Student: The target is a nucleic acid-binding protein from Halobacteria: MPTAVVTDTGPIIHLAEADALSLLSVFDEIHIPDAVLGELEAGTVPTGVDDLDAEIREVTSTEDPYPDLDPGETAALRLAERTETILLTDDLDARTVAADRGVEVHGSIGVVLYAYSNDRLDSDDAKTLLQALHRDTTLYLAKPLLNHAIRLVEQDESGW

The starting nanobody, numbered sequentially along its chain, is: EVQLVESGGGLVQAGGSLRLSCAASGFTISFATLDWYRQAPGKQRVVVANIDEEGETDYSNSVKGRFTISRDNAKNTVYLQMNSLKPEDTAVYYCAAIKLEPGFGQYDYWGQGTQVTVSS

Tutor: All the structures and outcomes here are computational predictions, not measurements.

Student: What does E53V do in the binder's CDR2?

Tutor: Predicted binding is sharply reduced. E53 rests against target H148 and forms a salt bridge with R151. Valine has neither the charge nor the reach, which may explain why the mutant cannot be placed reliably.

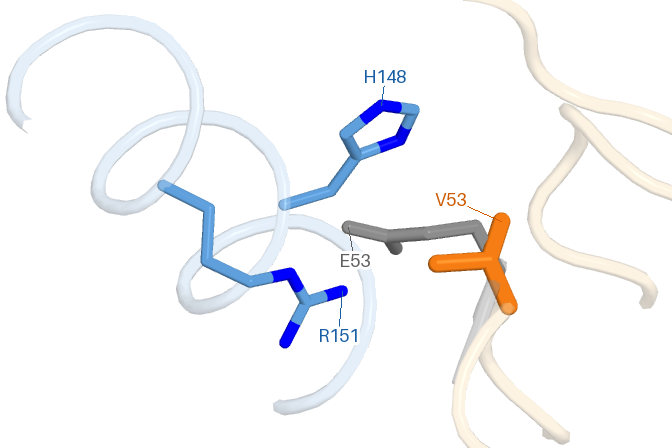
E53V beside target H148 and R151, with the old side chain gray, the new one orange and target residues blue. Here and below, any dashes link polar atoms that lie close in one sampled model; the text goes by what most predictions agree on, which may be fewer bonds.

Student: And F104M in CDR3?

Tutor: Predicted binding is essentially unchanged. Methionine keeps the ring's contacts with target F27, I86, H106 and Y114, adding G110 and a backbone hydrogen bond to H106, while binder N50 loses its bond to target Y140. A flexible hydrophobic side chain seems an adequate substitute.

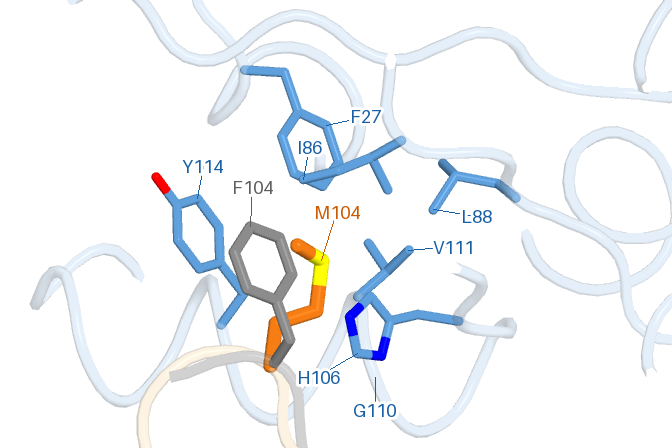
F104M among target F27, I86, H106, G110 and Y114.

Student: What about F31S in CDR1?

Tutor: It ranks higher and becomes the working design. Both residues hydrogen-bond to target H148 through their backbone, so the contacts don't explain the gain.

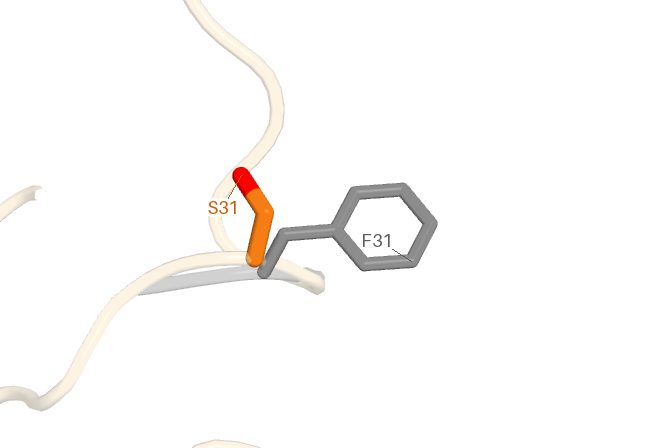
F31S, with no target residue near enough to draw.

Student: How does D58K fare?

Tutor: It ranks far lower. D58 lies against target P144, and with lysine there is no dependable binding pose. A positive charge may be unwelcome near target K143.

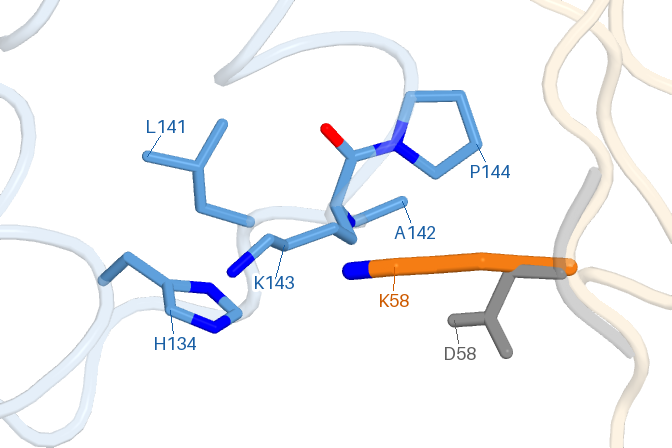
D58K laid onto the earlier design's pose, near target A142, K143 and P144.

Student: What happens with T33V+E101S?

Tutor: Predicted binding is improved, and both mutations are carried forward. Valine gives up threonine's hydrogen bond to target H148 but nestles against P144, L145 and H148, plausibly suiting this partly hydrophobic helix face. Position 101 only grazes the target before and after. Binder E53, L100 and P102 also gain contacts with target H148, L113 and S117, respectively. Neither mutation can be credited alone.

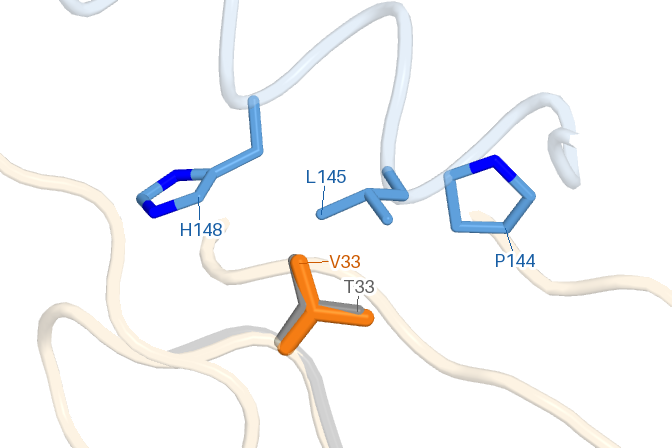
T33V beside target P144, L145 and H148.

Student: And E53D?

Tutor: Predicted affinity is lower. Aspartate keeps the salt bridge to target R151 but loses the hydrogen bond and packing with H148, and binder P102 loses its bond to target S117. Alongside E53V, this suggests that length matters as well as charge.

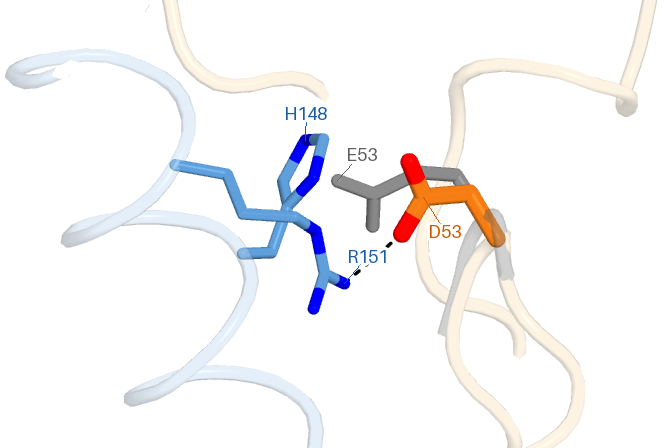
E53D beside target H148 and R151.

Student: What does D52E do next door?

Tutor: It ranks about the same. Either acid touches target P144 and pairs with R151, so the extra carbon appears to be tolerated.

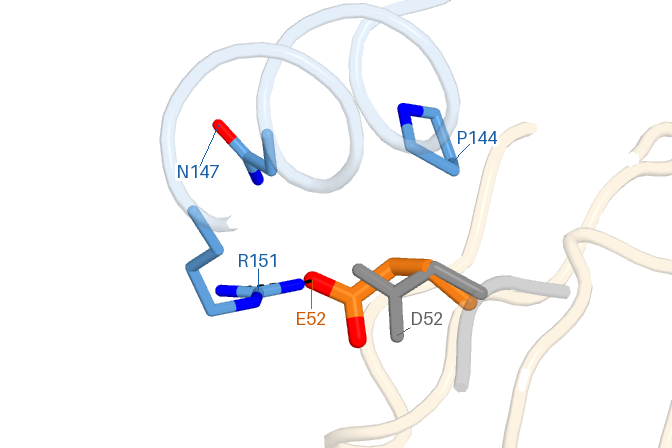
D52E near target P144, N147 and R151.

Student: How about F104Y?

Tutor: Predicted binding hardly moves. In this comparison, both residues make just a backbone hydrogen bond to target H106, which needs no hydroxyl. The ring's earlier packing is absent here, so its placement seems uncertain.

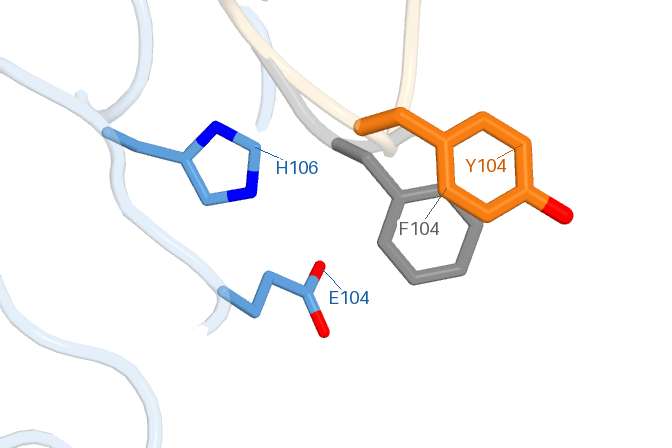
F104Y near target E104 and H106.

Student: And G105T?

Tutor: This mutant ranks lower. Glycine only brushes target H106, G110 and L113. Threonine presses against H106, but backbone hydrogen bonds from binder S31, P102 and Q106 to target H148, S117 and R95 disappear. A branched side chain may shift a loop that relies on glycine's small size and flexibility.

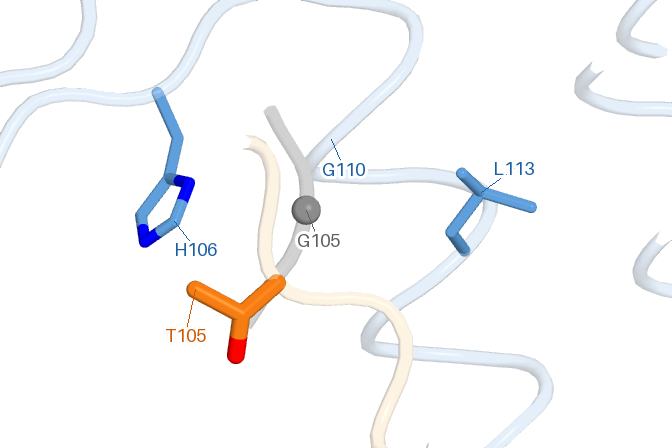
G105T beside target H106, G110 and L113.

Student: What comes of D52W?

Tutor: Predicted affinity is much lower. Aspartate contacts target P144 and R151, whereas the tryptophan mutant finds no convincing pose. Its large ring probably cannot fit against this helix.

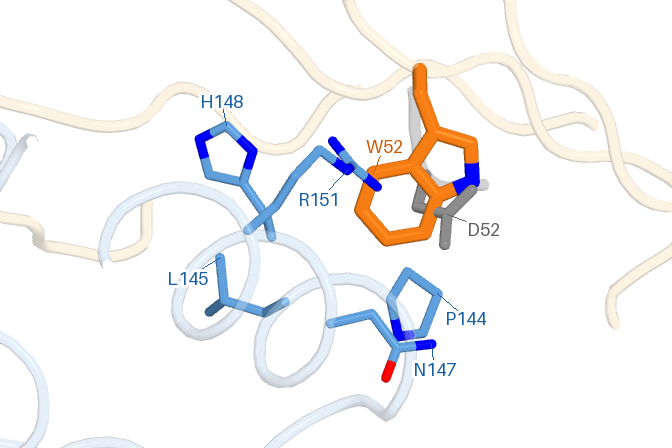
D52W near target P144, N147, H148 and R151.

Student: And E56M?

Tutor: Predicted binding stays about level. Glutamate just skims target P144 here, while methionine lies along K143 and N147. Extra packing against these polar residues seems to add little.

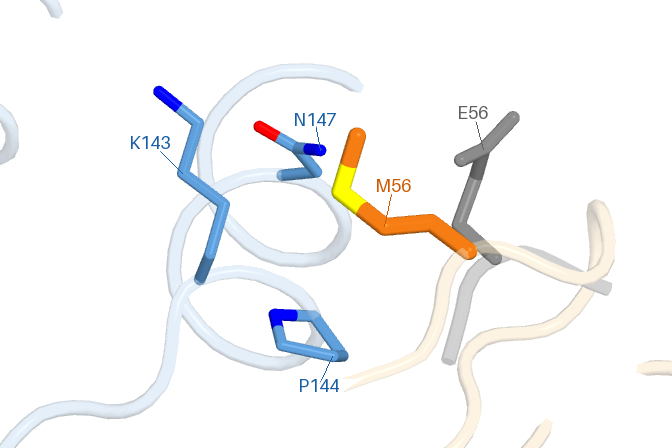
E56M beside target K143, P144 and N147.

Student: What about D52I+Y107N?

Tutor: The pair ranks far lower, with no trustworthy pose. It removes both the acid that meets target P144 and R151 and the ring that rests on target H106. Either mutation, or both, could be responsible.

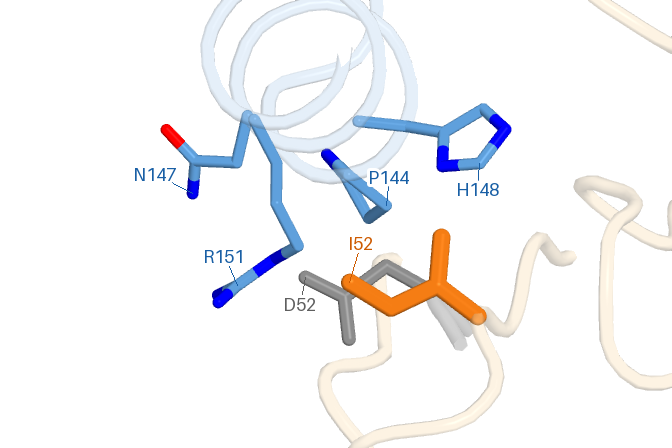
D52I near target P144, N147, H148 and R151.

Student: How does D52N compare?

Tutor: Predicted affinity is higher, and N52 joins the working design. Asparagine gives up the salt bridge to target R151, stays against P144 and hydrogen-bonds to that proline's backbone. Its amide can donate a hydrogen bond, which charged aspartate cannot. Binder E56 now pairs with target R151. These gains apparently outweigh losing binder V33's contact with target P144 and binder P102's bond to target S117.

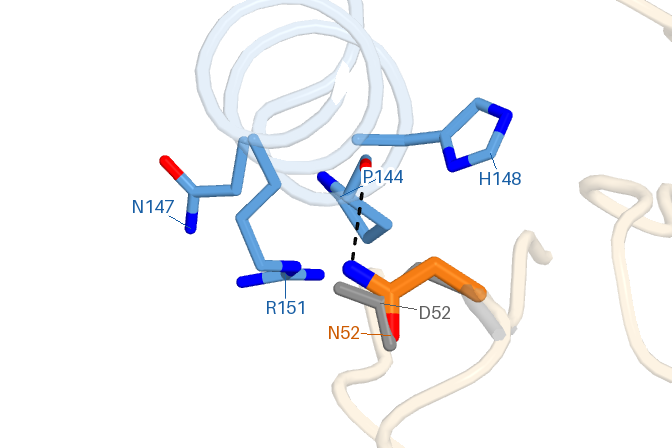
D52N near target P144, N147, H148 and R151.

Student: And N52T?

Tutor: Predicted binding is greatly reduced, and no reliable pose emerges. Threonine is shorter and branches close to the backbone, so it may crowd the site while failing to reproduce asparagine's bond to target P144.

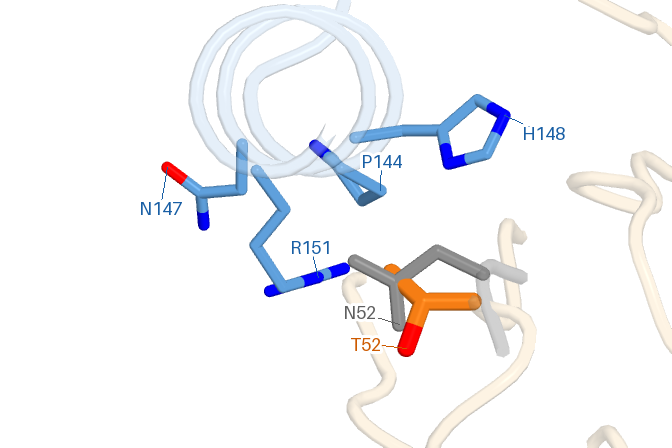
N52T near target P144, N147, H148 and R151.

Student: What does T57V+L100I do?

Tutor: It ranks about level with the working design. Position 57 scarcely reaches target P144 either way. Isoleucine at 100 keeps target L113, H148, A149 and L152 but loses L145, and binder F104 loses contact with target I86, H106 and Y114. The contacts don't explain why these losses cost so little.

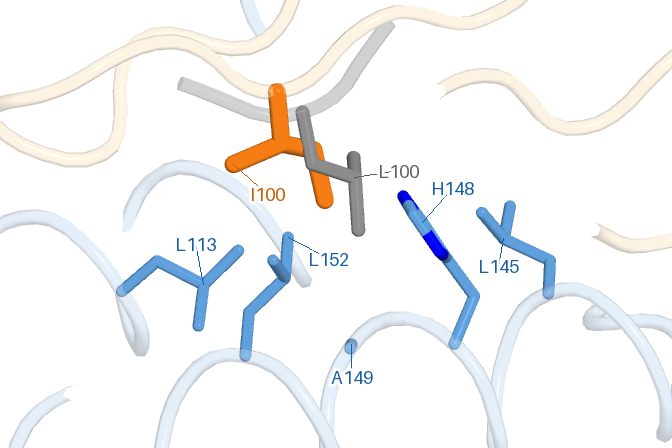
L100I among target L113, L145, H148, A149 and L152.

Student: And E56D?

Tutor: Predicted affinity is much the same. The shorter acid keeps the hydrogen bond to target N147 and touches P144, but loses R151. Binder E54 gains a salt bridge to that arginine, which may compensate, as may new packing by binder V33 and E53.

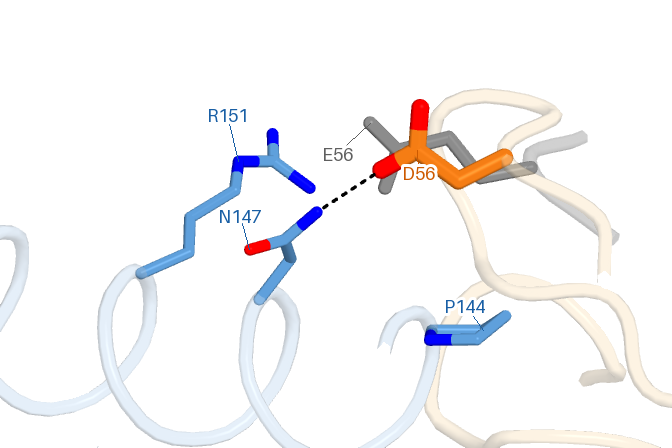
E56D beside target P144, N147 and R151.

Student: Which design ranks highest overall?

Tutor: The one carrying F31S+T33V+D52N+E101S. It ranks far above the start, and its interface is predicted with moderate confidence: EVQLVESGGGLVQAGGSLRLSCAASGFTISSAVLDWYRQAPGKQRVVVANINEEGETDYSNSVKGRFTISRDNAKNTVYLQMNSLKPEDTAVYYCAAIKLSPGFGQYDYWGQGTQVTVSS

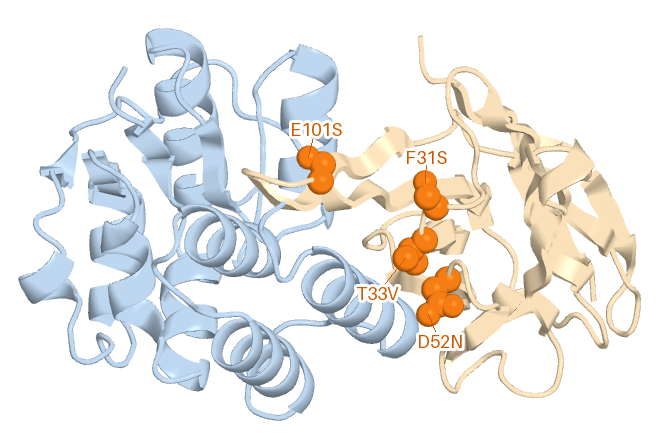
The final complex, with the target pale blue, the binder pale orange and side chains that differ from the start as orange spheres.

Student: So what does this target want from a binder?

Tutor: The predictions favor a polar, acidic CDR2 along the target helix from P144 to R151. That means asparagine at binder position 52 to bond with target P144's backbone, and glutamate at 53 to span target H148 and R151. Position 56 is more forgiving. In CDR1, they prefer serine to phenylalanine at 31, while V33 is supported only together with S101.

Hydrophobic binder residues V33, I98 and L100 cover target L145. Binder F104 meets the patch around target F27 and Y114, though methionine or tyrosine ranks similarly. Framework Y37, R45 and W110 rest on target L92, and binder N50 and D108 bond with target Y140 and R95, respectively, but no mutant tests those five positions.

The predictions argue against shortening E53, putting tryptophan or threonine at 52, placing lysine at 58, replacing G105 with threonine, or introducing D52I+Y107N.